Student: The target is the ribonuclease VapC from Acidimicrobiia: MIVDASVGVEIVRKTPLGQRAIQLLDDDLHAPDIFLAEVFHVLKRMTVLKQITSRDAKISAALVGQMPLTFLTVSNYQSQLWDEATKVSSYDAHYVVLAKSLGQPIITLDEKLMRRKDLGVEFVVVR

The starting nanobody, numbered sequentially along its chain, is: QVQLAESGGGLVQAGGSLRLSCAASGRTSLSFLMGWFRQAPGKERDFVAGIFGDGSDTYYADSVKGRFTITRDNYKNTLYLQMDSLKPEDTAVYYCKGALLDLDSGRFKFVWGQGTLVTVSS

This is the structural model for those sequences.
Amino acid sequence: MIVDASVGVEIVRKTPLGQRAIQLLDDDLHAPDIFLAEVFHVLKRMTVLKQITSRDAKISAALVGQMPLTFLTVSNYQSQLWDEATKVSSYDAHYVVLAKSLGQPIITLDEKLMRRKDLGVEFVVVR
Amino acid sequence: QVQLAESGGGLVQAGGSLRLSCAASGRTSLSFLMGWFRQAPGKERDFVAGIFGDGSDTYYADSVKGRFTITRDNYKNTLYLQMDSLKPEDTAVYYCKGALLDLDSGRFKFVWGQGTLVTVSS
């Protein structure tokens, strides 16, 4: 299962969606190497918007770093990354390439991405 | 190989207490993310409580907050749920779920327990 950064944030922020996501997690959790950078970006933005304190963001970042994820580089897939980046954001392309490479679904909260039936990737719905 | 097993369920009067245990077995240790879920008759499985890291970070469903306490004992590889002020609505099969470090593979495995029945009577 490929774990999107949005799901990681919801889990460590202890939201109702995070609670539902934990129930759906299975063996062999993976993420692309950009996952932590995306999580840090989200947490930093939340502090700038004063939605959480810097202390809360530091705690959340530490918890994300402890998640049982196998991080995989997609550095050998540059052509495939570019092909997917013509269809989705460059960040989402990393998740799509990894999902195709492993033949595994993506768990995400991104409703736009979940509707993309043309990507040839399965999604786990969190509701 | 690696497994979780719940125990401590049973019949209890409303307002009473129970303590559930979830023991990990095999060549394993409890990891970062452990939790309790429950399934009432005819309903979907719902989140009850979660515990992160070494046990200092916990969170609860609103329906059990203030009544239930999740804890872990890393030496016994056991997760606990202390259930106080029980209500008939708490009647369900209780499941533990968590990430176990499989010491033979060095990989994490998410495992469900088989469940323990809690019945709260009026």

Tutor: The structures and effects we discuss are computed predictions, plausible but unverified by measurement.

Student: Does the binder gain or lose affinity with K97->N in CDR3?

Tutor: It is predicted to lose a great deal. K97 hydrogen-bonds to the backbone of target I22, Q23 and L25, near a helix end. With asparagine, no reliable binding arrangement emerges, perhaps because it is short and uncharged. We keep the starting design as the baseline.

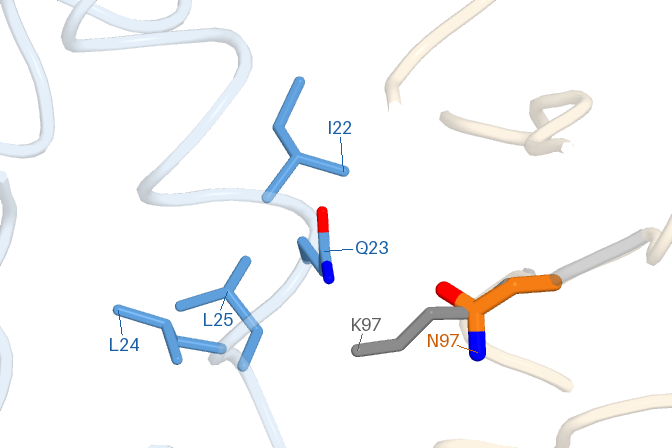
K97->N overlaid on the baseline's pose near target I22 to L25, with the old side chain gray, the new one orange and target residues blue. Dashes in these pictures mark polar contacts in a single prediction; the text follows the consensus of the predictions, so the two can differ.

Student: Should I prioritize D57->M in CDR2?

Tutor: No, predicted binding falls. D57 forms a salt bridge with target K14. Methionine packs against K14 and L63 but cannot pair charges, and the binder's R45 and K97 each lose a hydrogen bond. The added packing apparently doesn't compensate.

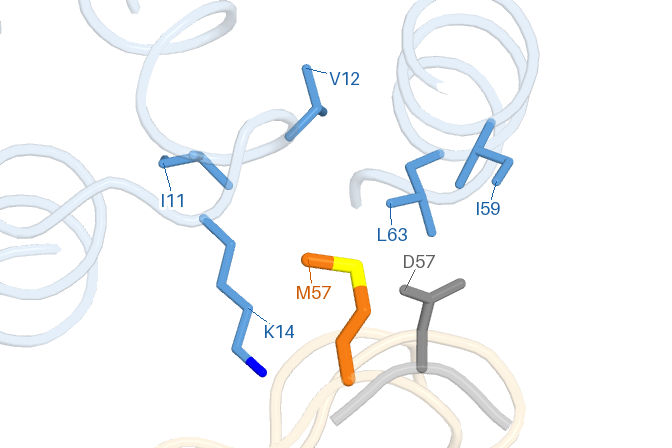
D57->M with target V12, K14 and L63.

Student: Would F52->L with D54->T, both in CDR2, hurt binding?

Tutor: No, they should help, so both enter the baseline. F52 lies against target I11, K14 and L63, whereas leucine meets V12 and K14, and binder L33 gains contact with target P68. Position 54 has no lasting contact either way. The smaller hydrophobe may fit better, but I can't separate the two mutations.

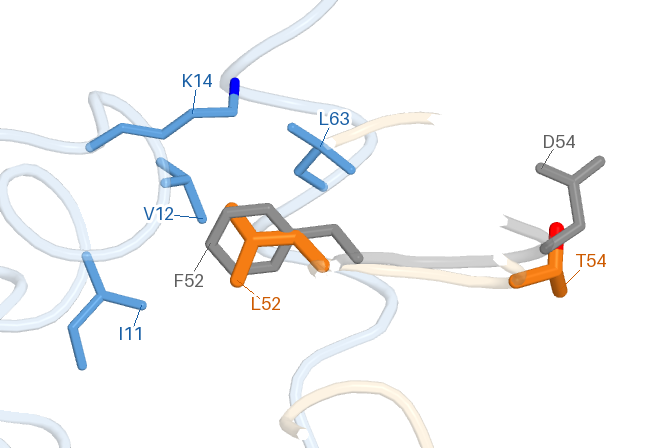
F52->L and D54->T with target I11, V12, K14 and L63.

Student: Does K97->R strengthen or weaken the complex?

Tutor: It is predicted to weaken it. Arginine hydrogen-bonds to the same backbone at target I22, Q23 and L25, so the contacts don't explain the loss. Lysine's compact charged tip may simply fit better.

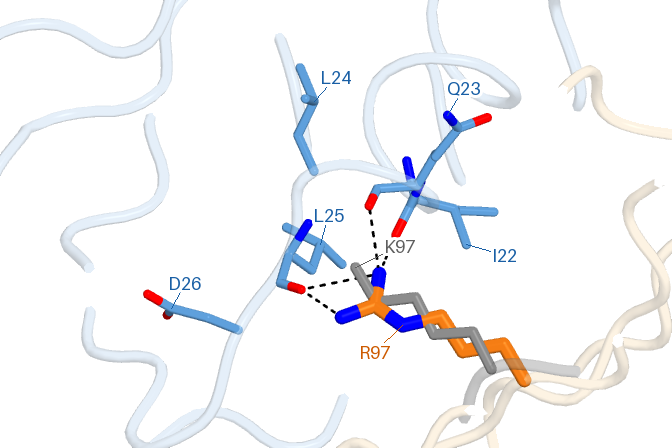
K97->R with target I22 to D26.

Student: Is the design with F108->H in CDR3 tighter or looser than the baseline?

Tutor: Tighter, by prediction, and it becomes the baseline. Both rings rest on target P68, so the contacts leave the gain unexplained. A more polar ring might suit a partly exposed spot.

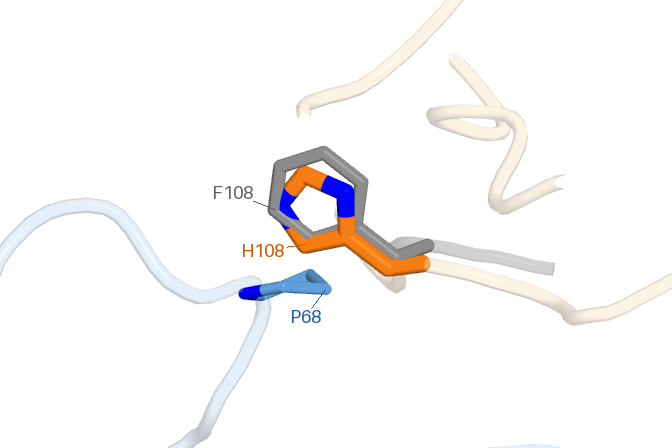
F108->H with target P68.

Student: Does L33->V in CDR1, together with D57->E, reduce affinity?

Tutor: Yes, it reduces predicted affinity. Position 33 trades target I11 for I22. Glutamate keeps the K14 salt bridge and reaches target L63, but binder L52 loses target V12. Either mutation could be responsible; preserving the charge pair doesn't protect this design.

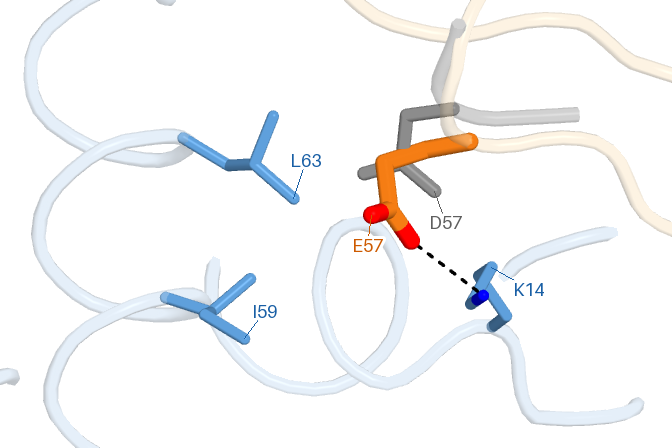
D57->E with target K14, I59 and L63.

Student: Do we gain or lose affinity with F32->N in CDR1 and A99->W in CDR3?

Tutor: We are predicted to lose it. F32 covers target L63, Q66, M67 and P68, while asparagine keeps only Q66. Tryptophan extends beyond alanine's P68 contact to target L25, D26 and L29, and hydrogen-bonds to the D27 backbone. However, the binder shifts, and its R45 loses a hydrogen bond to target Q23. Lost hydrophobic cover or added bulk could be the cause.

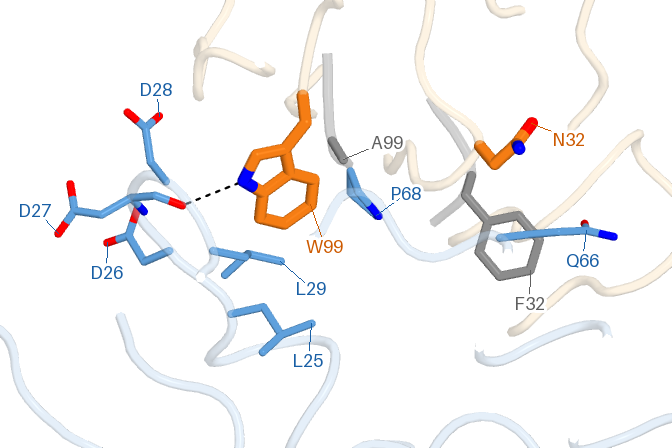
F32->N and A99->W with target L25 to L29, Q66 and P68.

Student: Is F110->M in CDR3 worth prioritizing?

Tutor: Yes, predicted binding rises, and it joins the baseline. Methionine gives up phenylalanine's contact with target P68, still packs against L25, D26 and L29, and makes a backbone-to-backbone hydrogen bond with D27. Its flexibility may let the two main chains settle together.

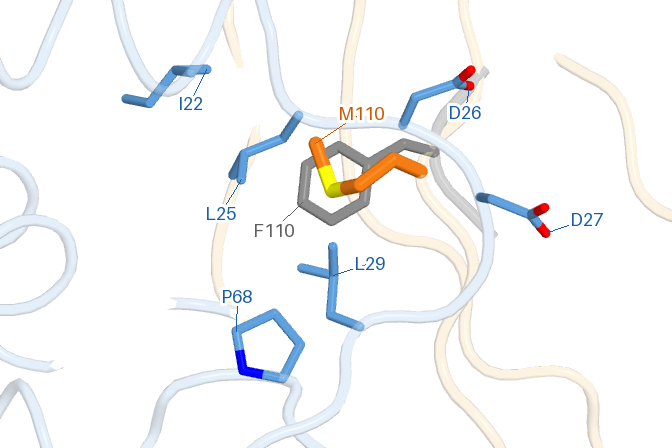
F110->M with target L25, D26, D27, L29 and P68.

Student: Would Y59->G in CDR2, with A99->P, hurt binding?

Tutor: Yes, it's predicted to hurt badly. Y59 lies against target K14 and Q19, while glycine only grazes K14. Proline keeps alanine's contact with target P68. Losing the ring is a plausible cause, though proline could also strain CDR3.

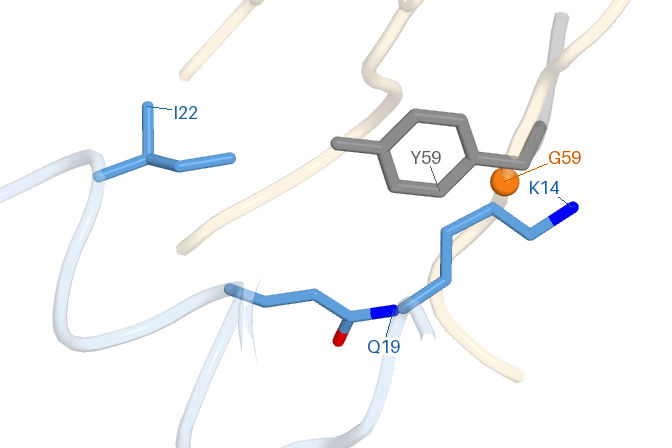
Y59->G with target K14, Q19 and I22.

Student: Do K97->M and M110->I strengthen or weaken the complex?

Tutor: They weaken the modelled complex greatly. M97 touches target I22 but cannot make lysine's three backbone hydrogen bonds. I110 retains methionine's contacts and adds packing on target D27. That points toward position 97, without clearing isoleucine.

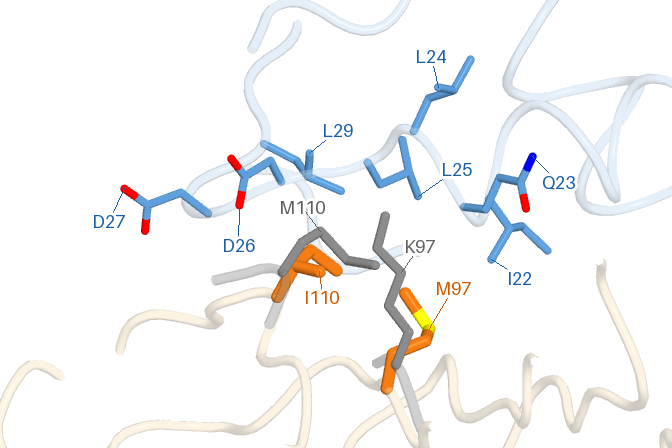
K97->M and M110->I with target I22 to D27 and L29.

Student: Is Y59->I tighter or looser than the baseline?

Tutor: Looser, in the prediction. Isoleucine still meets target K14 and Q19, though binder L52 loses target V12. A flat ring may cover those long side chains better than a branched group does.

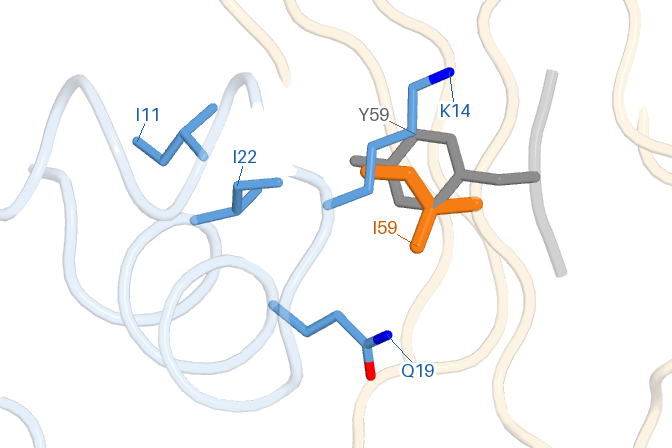
Y59->I with target K14, Q19 and I22.

Student: Does L33->T with K97->G reduce affinity?

Tutor: Yes, predicted affinity drops sharply. In the baseline, L33 touches target P68 and K97 binds the target backbone; this design has no dependable pose. Removing lysine probably matters, given the earlier mutations there, but threonine may contribute.

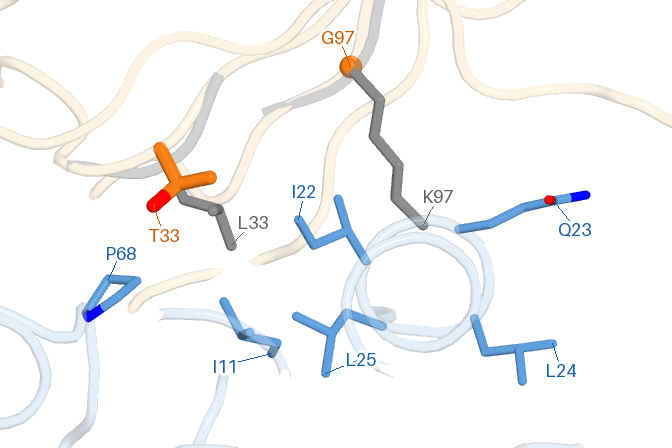
L33->T and K97->G overlaid on the baseline's pose near target I22 to L25 and P68.

Student: Does F32->L gain or lose affinity?

Tutor: It is expected to lose affinity. Like asparagine, leucine retains target Q66 but loses L63, M67 and P68. Hydrophobicity alone seems insufficient; spanning this patch probably takes the broad ring.

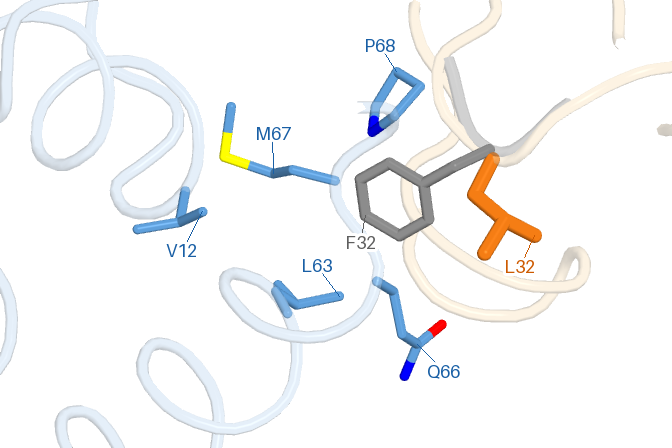
F32->L with target L63, Q66, M67 and P68.

Student: Should I prioritize L33->Y with L52->G?

Tutor: No, predicted binding falls steeply. Position 33 moves from target P68 to I22, and glycine gives up leucine's packing on V12 and K14. The binder shifts, drawing its F32 away from target L63 and Q66. Added bulk at one position or a gap at the other could unseat it.

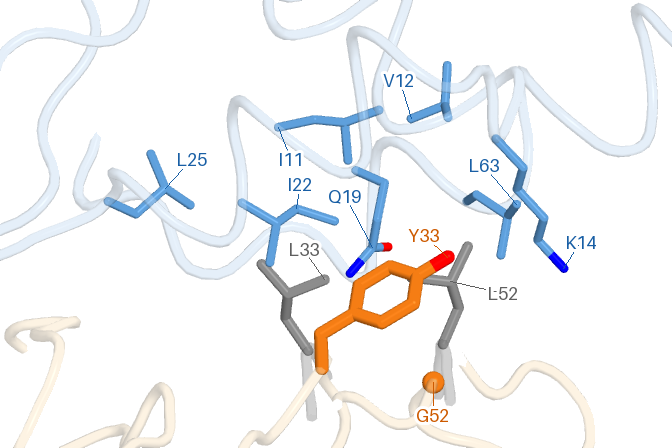
L33->Y and L52->G with target I11, V12, K14 and I22.

Student: Would Y59->W, with R107->H in CDR3, hurt binding?

Tutor: No, likely no real effect, so the baseline stays. Tryptophan keeps target K14 and swaps Q19 for I22. Histidine loses arginine's salt bridge with target D28, only brushing D28 and T70. Both mutations may be tolerated, or their effects may cancel.

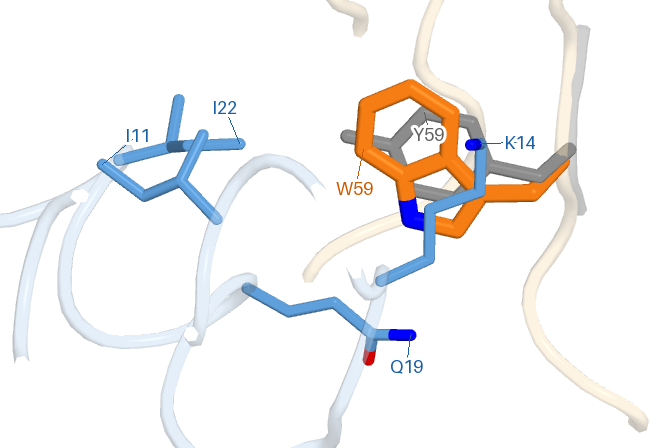
Y59->W with target K14, Q19 and I22.

Student: Does Y59->W with M110->H strengthen or weaken the complex?

Tutor: It is predicted to weaken it severely. W59 touches target K14, Q19 and I22. H110 keeps methionine's contacts and adds a hydrogen bond to the D27 backbone, while binder A99 loses target P68. Since the previous design tolerates W59, I suspect the polar histidine sits poorly against target L25 and L29.

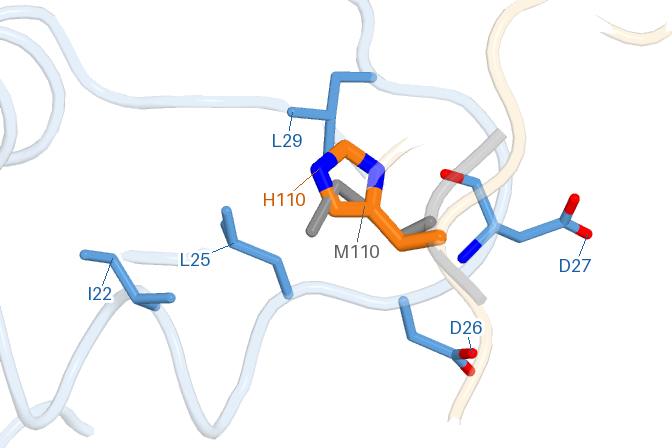
M110->H with target L25, D26, D27 and L29.

Student: Is M110->K tighter or looser than the baseline?

Tutor: Far looser, by prediction. Methionine's packing and backbone pairing give way to no trustworthy pose. Although target D26 and D27 are acidic, a charge probably fares badly against the leucines this side chain covers.

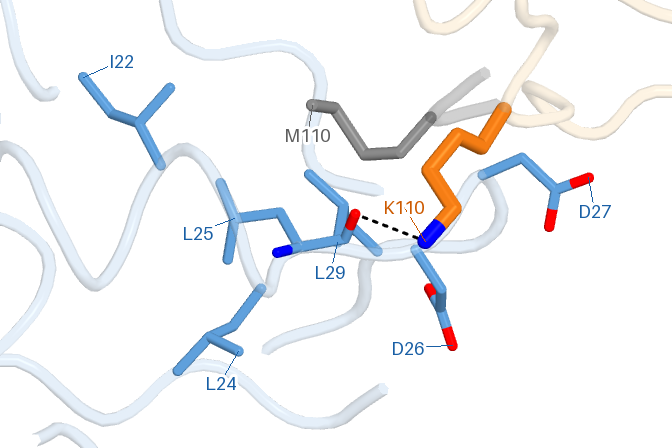
M110->K with target L25, D26, D27 and L29.

Student: Which design is best overall?

Tutor: The one carrying F52->L, D54->T, F108->H and F110->M. It has a confidently modelled interface and is predicted to bind far better than the start: QVQLAESGGGLVQAGGSLRLSCAASGRTSLSFLMGWFRQAPGKERDFVAGILGTGSDTYYADSVKGRFTITRDNYKNTLYLQMDSLKPEDTAVYYCKGALLDLDSGRHKMVWGQGTLVTVSS

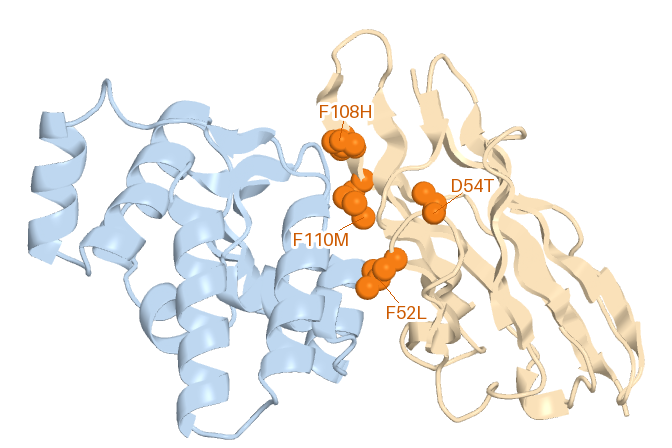
The final complex, with the target pale blue, the binder pale orange and the mutated side chains as orange spheres.

Student: What does this target want from a binder?

Tutor: The predictions favor lysine at binder position 97, hydrogen-bonding to the backbone of target I22, Q23 and L25. At 110 they favor a flexible, nonpolar methionine against target L25 and L29, its backbone paired with D27. They also favor phenylalanine at 32 across target L63 to P68, and histidine at 108 on P68.

Around target K14, the preferred binder residues are aspartate at 57, an aromatic at 59 and leucine at 52, the last seen alongside T54. Binder F37, R45, F47 and W112 contact the target helix from Q19 to Q23, but remain untested.

The predictions argue against replacing K97, even with arginine, putting a charged or polar group at 110, shrinking the rings at 32 or 59, or trading the salt bridge at 57 for packing. Mutations at 33 and 99 appear only in unfavorable pairs, so their individual effects remain uncertain.